# Mutating a minibinder against head completion nuclease

The target is head completion nuclease, possibly a single domain of it: MTYHTMYMAYKGKFKPKHTKKYKGDPTQIIYRSLWEKKFMEYCDLTENISQWQSEEFWIPYKNPLDRKMHRYFPDFFIKYQDANGKKRSVVIEVKPKKQCKSPPKNPKKRTKAWAHDVQTWVINQAKWEAAEQYCADRKYEFKIMTEDDLGISHDRRRY

The starting design is a 64-residue minibinder: MSVEEGIEALGELMEERFEELEELEEEGGEEARRRYRKLREDFIELLRENPPFRSKYRRFLRRR

The two are predicted to dock like this:
Amino acid sequence: MTYHTMYMAYKGKFKPKHTKKYKGDPTQIIYRSLWEKKFMEYCDLTENISQWQSEEFWIPYKNPLDRKMHRYFPDFFIKYQDANGKKRSVVIEVKPKKQCKSPPKNPKKRTKAWAHDVQTWVINQAKWEAAEQYCADRKYEFKIMTEDDLGISHDRRRY
Amino acid sequence: MSVEEGIEALGELMEERFEELEELEEEGGEEARRRYRKLREDFIELLRENPPFRSKYRRFLRRR
């Protein structure tokens, strides 16, 4: 069992303390990793974050592998006030740093695992390109955040 | 790698697998037929996961 697999298998319902900050049904908030849970806690408890939502909207993208339109559900959307008092809207995809690197183009052996990694990478690039455009059209920011960006500890022992 | 490079890399994998199937089919014999059947199953699964490549191998997919 890899650390990646262990994190992906961890699921539960998040119960916010400040339900009015959440845009959606606050009784149906699902996390699928410990660091998603930590980000939800951050959103819930941080005064400067006035609104947040988890997987409540989608962005259309063309899947390059099947050439069909699909729905991409970003992990989070938040509205917050920055240090200068400016209000910002940010679409956030949360991804382990490991998954932010492309697979090698010319591996020593073209395994099933490598092929899966290439498929995932290609789909993610298409999703993120569509998300960048979606955000640019609306003056939102799009961010891919890793565990380092969230300032949370990586606790592998829970798996 | 780019999206285009990724698609090309997957296509090269399909070509390698198909060439290997052709070689096993030409080789003949019980061991080669056993390897062919296993590789064929793996190749068909790979094509199902990557639909746009299926059209290139349509005649192969309809064989027996």

All structures and effects on binding described here are computed, and none has been tested by experiment.

## Valine in place of Ala9, phenylalanine in place of Leu10

The binder is altered by two mutations in its first helix, where Ala9 rests against the target's Trp114 and Leu10 against its Ala115, Val118 and Gln119. Its predicted grip is greatly loosened, and the starting design is retained. The mutant has no reliable modeled placement on the target. Crowding is plausible, since both side chains grow, but neither can be blamed individually.

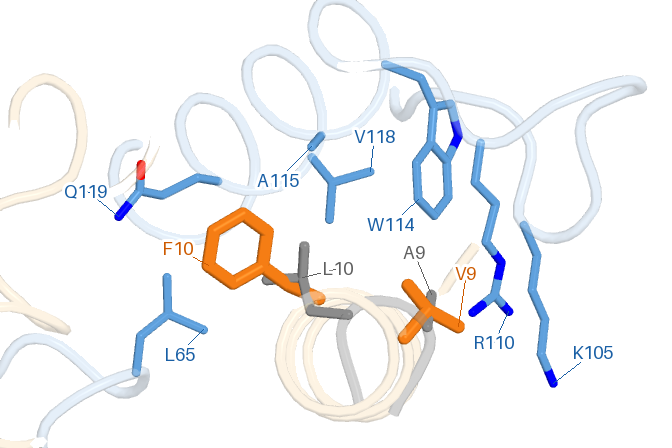
Valine in place of Ala9 and phenylalanine in place of Leu10 near the target's Trp114 and Val118, with old side chains gray, new ones orange and target residues blue. Each close-up shows one of several predicted models, with close polar atoms joined by dashes; the discussion ignores those that don't recur across predictions.

## Aspartate in place of Glu5, glutamate in place of Leu13

Binder Glu5, which forms a salt bridge with the target's Lys105, becomes aspartate, and Leu13, which lies against its Arg110 and Trp114, becomes glutamate. Predicted binding is about level with the starting design, which stays. Both new side chains keep their predecessors' partners. Glutamate's methylene groups may partly substitute for leucine, with the positive Arg110 making its charge tolerable.

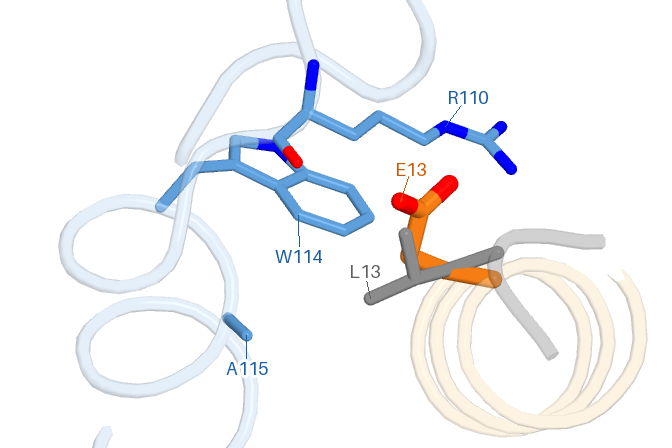
Glutamate in place of Leu13, beside the target's Arg110, Trp114 and Ala115.

## Phenylalanine in place of Leu13

The binder is modified through phenylalanine in place of Leu13, the neighbor of the target's Arg110 and Trp114. Its predicted affinity rises, and this mutant becomes the best design so far. The ring keeps both partners and also reaches the target's Thr111 and Ala115. Covering more surface probably outweighs the loss of the polar links from binder Glu16 and Arg17 to Arg110.

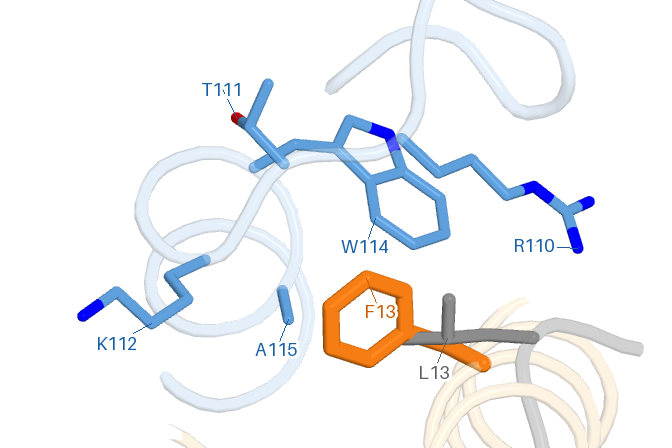
Phenylalanine in place of Leu13, among the target's Arg110, Thr111, Trp114 and Ala115.

## Methionine in place of Leu10, lysine in place of Phe13

This mutant alters binder Leu10 to methionine and Phe13 to lysine. Between them, the original residues cover the target's Arg110, Thr111, Trp114, Ala115, Val118 and Gln119. The modeled grip is much weaker, so neither mutation is kept. No dependable bound arrangement emerges. Lysine gives up the ring and may be repelled by Arg110, although methionine could share the blame.

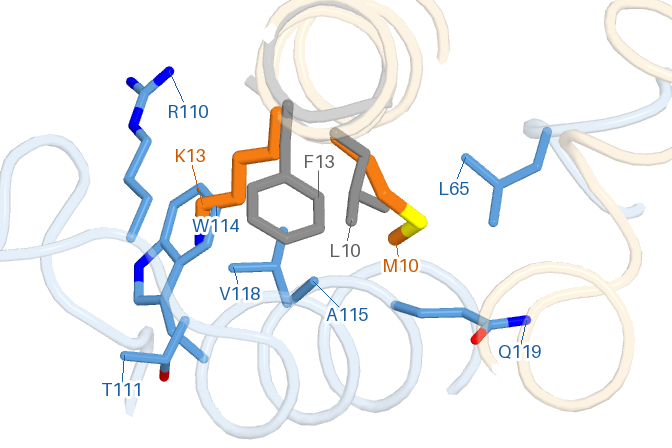
Methionine in place of Leu10 and lysine in place of Phe13, overlaid on the earlier design's pose near the target's Arg110, Trp114 and Val118.

## Aspartate in place of Ala9

Aspartate goes in place of binder Ala9, whose methyl group meets the target's Trp114. Computed binding is sharply down against the best design so far, and alanine stays. Yet the aspartate still touches Trp114 and adds a salt bridge to the target's Arg110. A likely explanation is that stripping water from a carboxylate beside the tryptophan ring costs more than the ion pair returns.

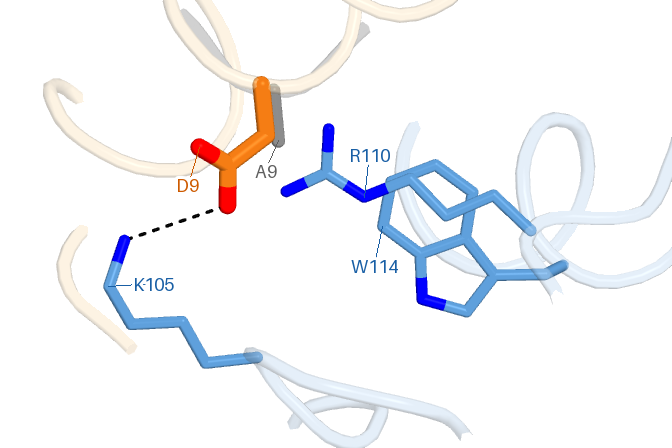
Aspartate in place of Ala9, near the target's Lys105, Arg110 and Trp114.

## Aspartate in place of Glu12

With aspartate in place of Glu12, the binder has a shorter acid where it pairs with the target's Arg110. Predicted affinity holds steady, and the mutation is not adopted. The salt bridge survives, presumably because the long, flexible arginine can reach either acid.

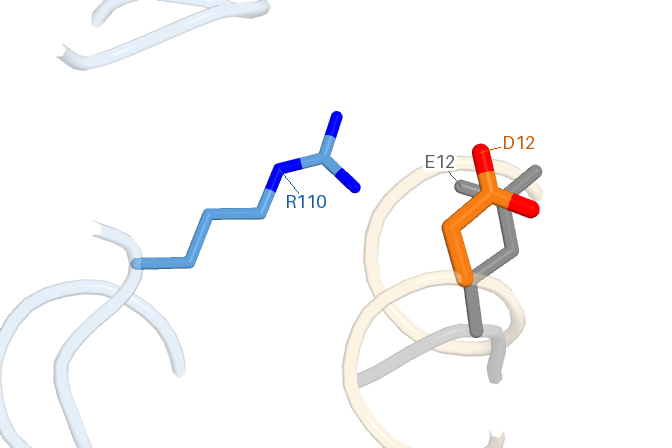
Aspartate in place of Glu12, next to the target's Arg110.

## Aspartate in place of Glu5

The binder is altered by aspartate in place of Glu5, which only grazes the target's Lys105 in the best design so far. Its expected grip stays much as it was, and glutamate remains. Aspartate lies against Lys105 and forms a salt bridge with it. Such pairs often contribute little when water competes for both charges.

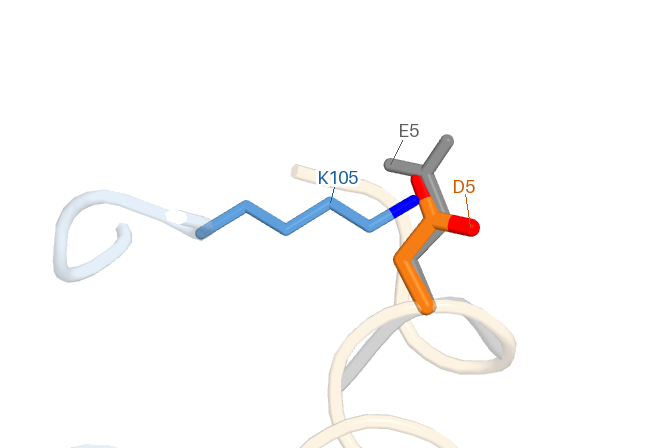
Aspartate in place of Glu5, next to the target's Lys105.

## Glutamine in place of Leu10

Glutamine goes in place of binder Leu10, which nestles against the target's Ala115, Val118 and Gln119. Predicted binding is down against the best design so far, so leucine stays. Glutamine hydrogen-bonds to Gln119 and still meets Ala115, but loses Val118. The polar bond seems a poor exchange for that hydrophobic packing.

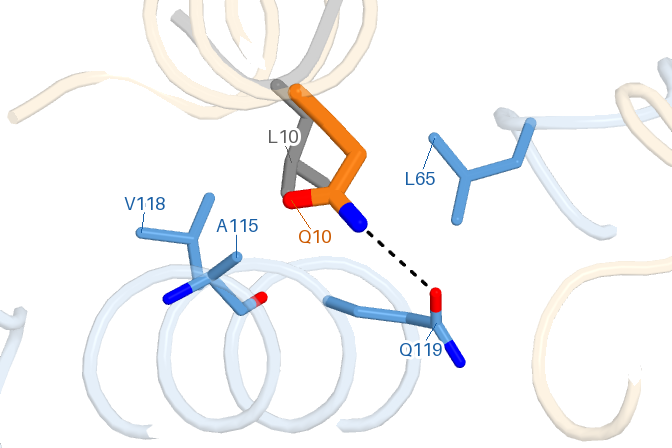
Glutamine in place of Leu10, facing the target's Ala115, Val118 and Gln119.

## Leucine in place of Phe13, aspartate in place of Asn50

Binder Phe13, spread over the target's Arg110, Thr111, Trp114 and Ala115, returns to leucine, while Asn50, a loop residue hydrogen-bonded to the target's Gln119, becomes aspartate. Predicted affinity falls steeply, and both mutations are dropped. Leucine only brushes its neighbors, and aspartate loses the hydrogen bond. The earlier comparison at position 13 suggests that removing the ring explains some of the fall; aspartate's share is unknown.

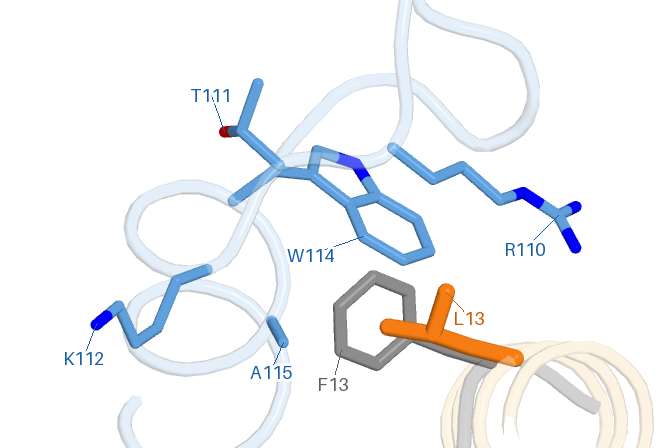
Leucine in place of Phe13, near the target's Arg110, Trp114 and Ala115.

## Leucine in place of Ala9

The binder is altered by leucine in place of Ala9, opposite the target's Trp114. Its modeled grip is tightened, and the mutant, which also carries Phe13, becomes the best design so far. Leucine keeps Trp114 and extends to the target's Lys105. It probably covers the tryptophan ring and the lysine's hydrocarbon stem without the penalty of burying a charge, as aspartate may have done.

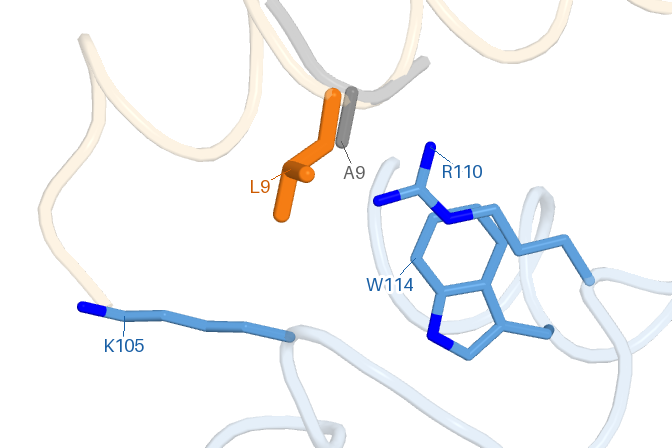
Leucine in place of Ala9, near the target's Lys105, Arg110 and Trp114.

## Lysine in place of Ile7, leucine in place of Phe13

Binder Ile7, lightly touching the target's Pro64, Leu65 and Val122, becomes lysine, and Phe13, covering its Arg110, Thr111, Trp114 and Ala115, becomes leucine. Computed binding is far below the best design so far, which stands. Leucine retains only Arg110, and lysine's contacts remain faint. The missing ring probably matters, and a charge near nonpolar residues may add to the cost.

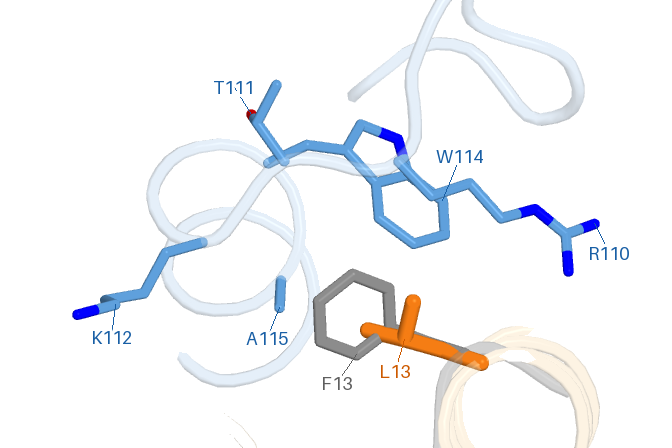
Leucine in place of Phe13, near the target's Arg110, Thr111 and Trp114.

## Isoleucine in place of Val3, valine in place of Pro52

The binder is modified through isoleucine in place of Val3, which touches the target's Pro64, and valine in place of Pro52, which sits in the third helix against the target's Leu65, Asp66 and Arg67. Predicted affinity rises, and both mutations join Leu9 and Phe13 in the best design so far.

Isoleucine keeps Pro64 and reaches the target's Gln125 and Ala126. Valine lies against Leu65 and Arg67 and makes a backbone-to-backbone hydrogen bond with Leu65, plausibly using the amide hydrogen that proline lacks. Either mutation, or both, could account for the gain.

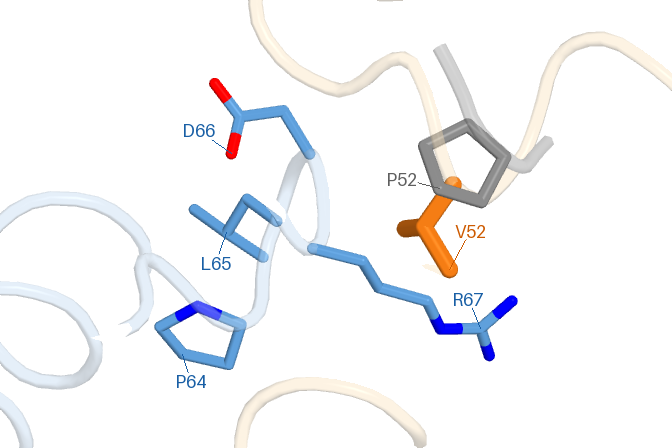
Valine in place of Pro52, beside the target's Leu65, Asp66 and Arg67.

## Glycine in place of Leu10, glutamine in place of Glu49

This mutant alters binder Leu10, now set against the target's Leu65, Ala115, Val118 and Gln119, to glycine, and Glu49, hydrogen-bonded to Gln119 from the second helix, to glutamine. The predicted grip is greatly loosened, and neither is kept. Glycine makes no lasting contact, and binder positions 49 and 50 both lose their bonds to Gln119. Glycine likely leaves a cavity and destabilizes the helix, though its effect is not isolated.

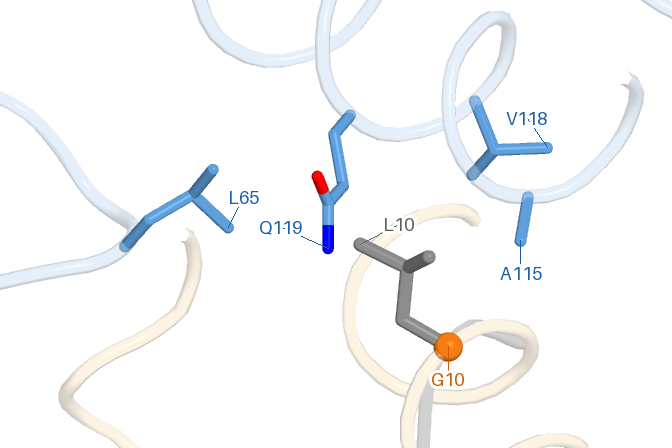
Glycine in place of Leu10, opposite the target's Leu65, Ala115, Val118 and Gln119.

## Methionine in place of Glu5

Methionine goes in place of binder Glu5, which now has a salt bridge to the target's Lys105. Predicted binding is flat against the best design so far, and glutamate stays. Methionine merely skims the lysine, which again suggests that this ion pair contributes little.

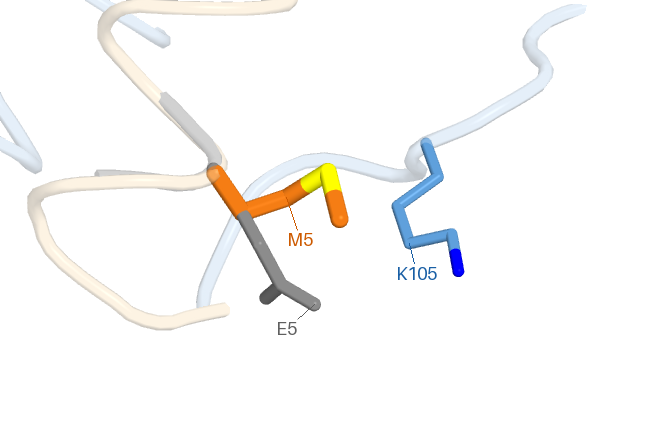
Methionine in place of Glu5, next to the target's Lys105.

## Asparagine in place of Asp42

The binder is modified through asparagine in place of Asp42, a second-helix residue that leans on the target's Lys112 and forms a salt bridge with it. Computed affinity holds steady, so aspartate is retained. Asparagine hydrogen-bonds to the same lysine, and a neutral polar partner apparently suffices.

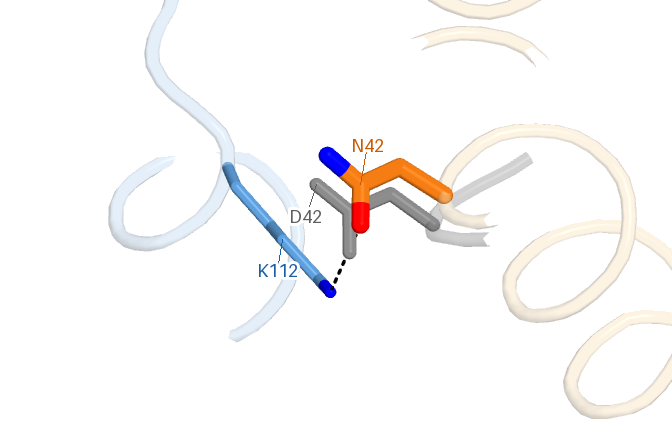
Asparagine in place of Asp42, next to the target's Lys112.

## Lysine in place of Glu49

The binder is altered by lysine in place of Glu49, reversing the charge of a residue hydrogen-bonded to the target's Gln119. Its expected grip is essentially unchanged, and the mutation is set aside. Lysine has only glancing contact with the target's Leu65 and Gln119, so neither the bond nor the negative charge appears necessary.

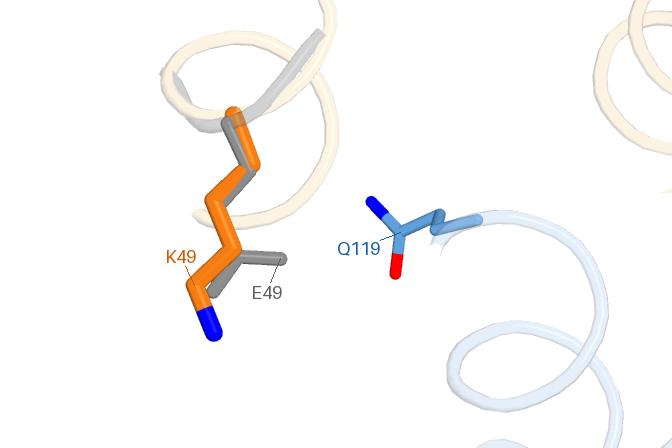
Lysine in place of Glu49, near the target's Gln119.

## Glycine in place of Glu49

Glycine in place of binder Glu49 removes the side chain that bonds to the target's Gln119. Modeled binding is level with the best design so far, which stands. The glycine backbone now hydrogen-bonds to Gln119, while binder Asn50 loses its own bond there. These polar links seem able to rearrange at little cost.

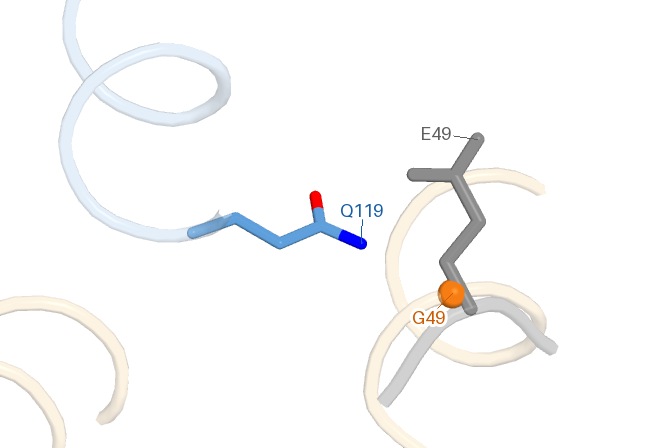
Glycine in place of Glu49, near the target's Gln119.

## Valine in place of Glu49

With valine in place of Glu49, the binder has a nonpolar group where it was hydrogen-bonded to the target's Gln119. Predicted affinity hardly moves, and glutamate remains. Valine scarcely reaches the target's Leu65 and Gln119, suggesting that this position is too peripheral for side-chain chemistry to matter much.

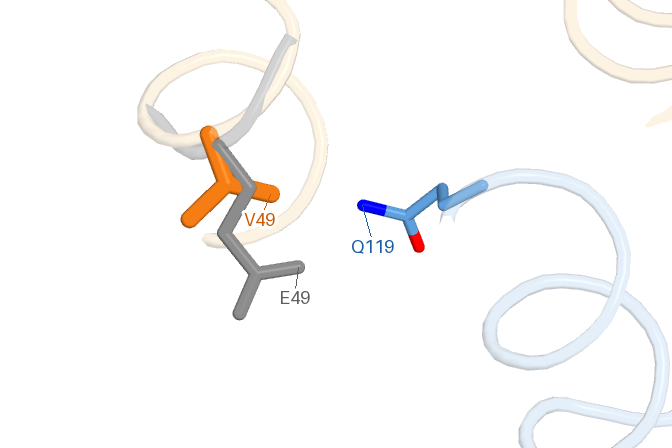
Valine in place of Glu49, near the target's Gln119.

## Phenylalanine in place of Gly6

The binder is altered by phenylalanine in place of Gly6, a first-helix residue in faint contact with the target's Val118 and Val122. Its predicted grip is much weakened, and glycine stays. The ring meets the target's Ser102, Pro103, Lys105, Val118 and Trp121, but binder Met1 loses Pro103 and its backbone bond to Trp121, and binder Leu10 loses the target's Leu65. The ring probably wedges into a tight space and displaces established contacts.

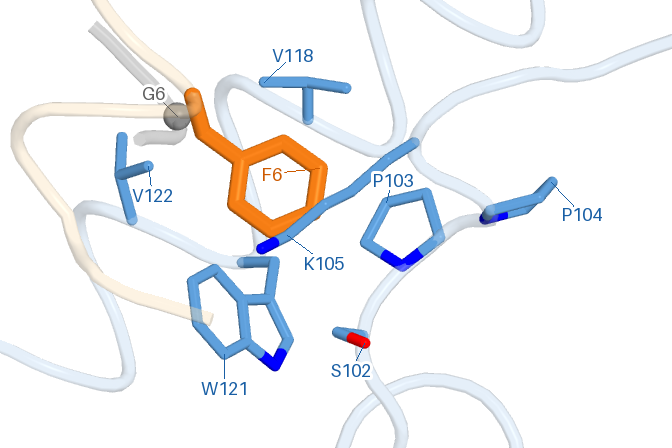
Phenylalanine in place of Gly6, among the target's Pro103, Lys105, Val118 and Trp121.

## The final design and what the target favors

The best design overall carries Ile3, Leu9, Phe13 and Val52. It is predicted to bind far better than the starting design, with a confidently modeled interface.

Its sequence is: MSIEEGIELLGEFMEERFEELEELEEEGGEEARRRYRKLREDFIELLRENPVFRSKYRRFLRRR

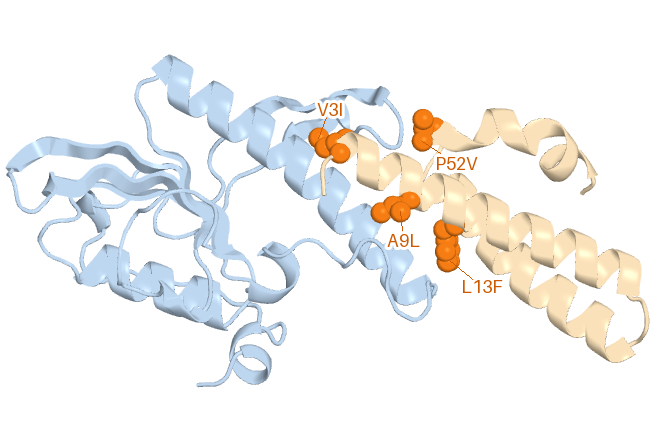
The final complex, with the target pale blue, the binder pale orange and side chains that differ from the start as orange spheres.

The predictions favor a hydrophobic face on the binder's first helix, fitted to the target's helix around Trp114, Ala115 and Val118. They prefer leucine at binder position 9 against Trp114 and Lys105, leucine at 10 against Leu65, Ala115, Val118 and Gln119, and phenylalanine at 13 across Arg110, Thr111, Trp114 and Ala115. Binder Ile3 and Val52, favored as a pair, extend the interface along the target's Pro64 to Arg67 stretch.

The polar surroundings appear more forgiving. Binder position 12 accepts either acid opposite the target's Arg110, positions 5 and 42 can do without their salt bridges, and position 49 tolerates very different side chains.

The predictions argue against aspartate at binder position 9, glutamine or probably glycine at 10, giving up the ring at 13, and a bulky residue at 6. On this target they reward well-fitted nonpolar packing more than added salt bridges or side-chain hydrogen bonds, provided it leaves neighboring contacts largely in place.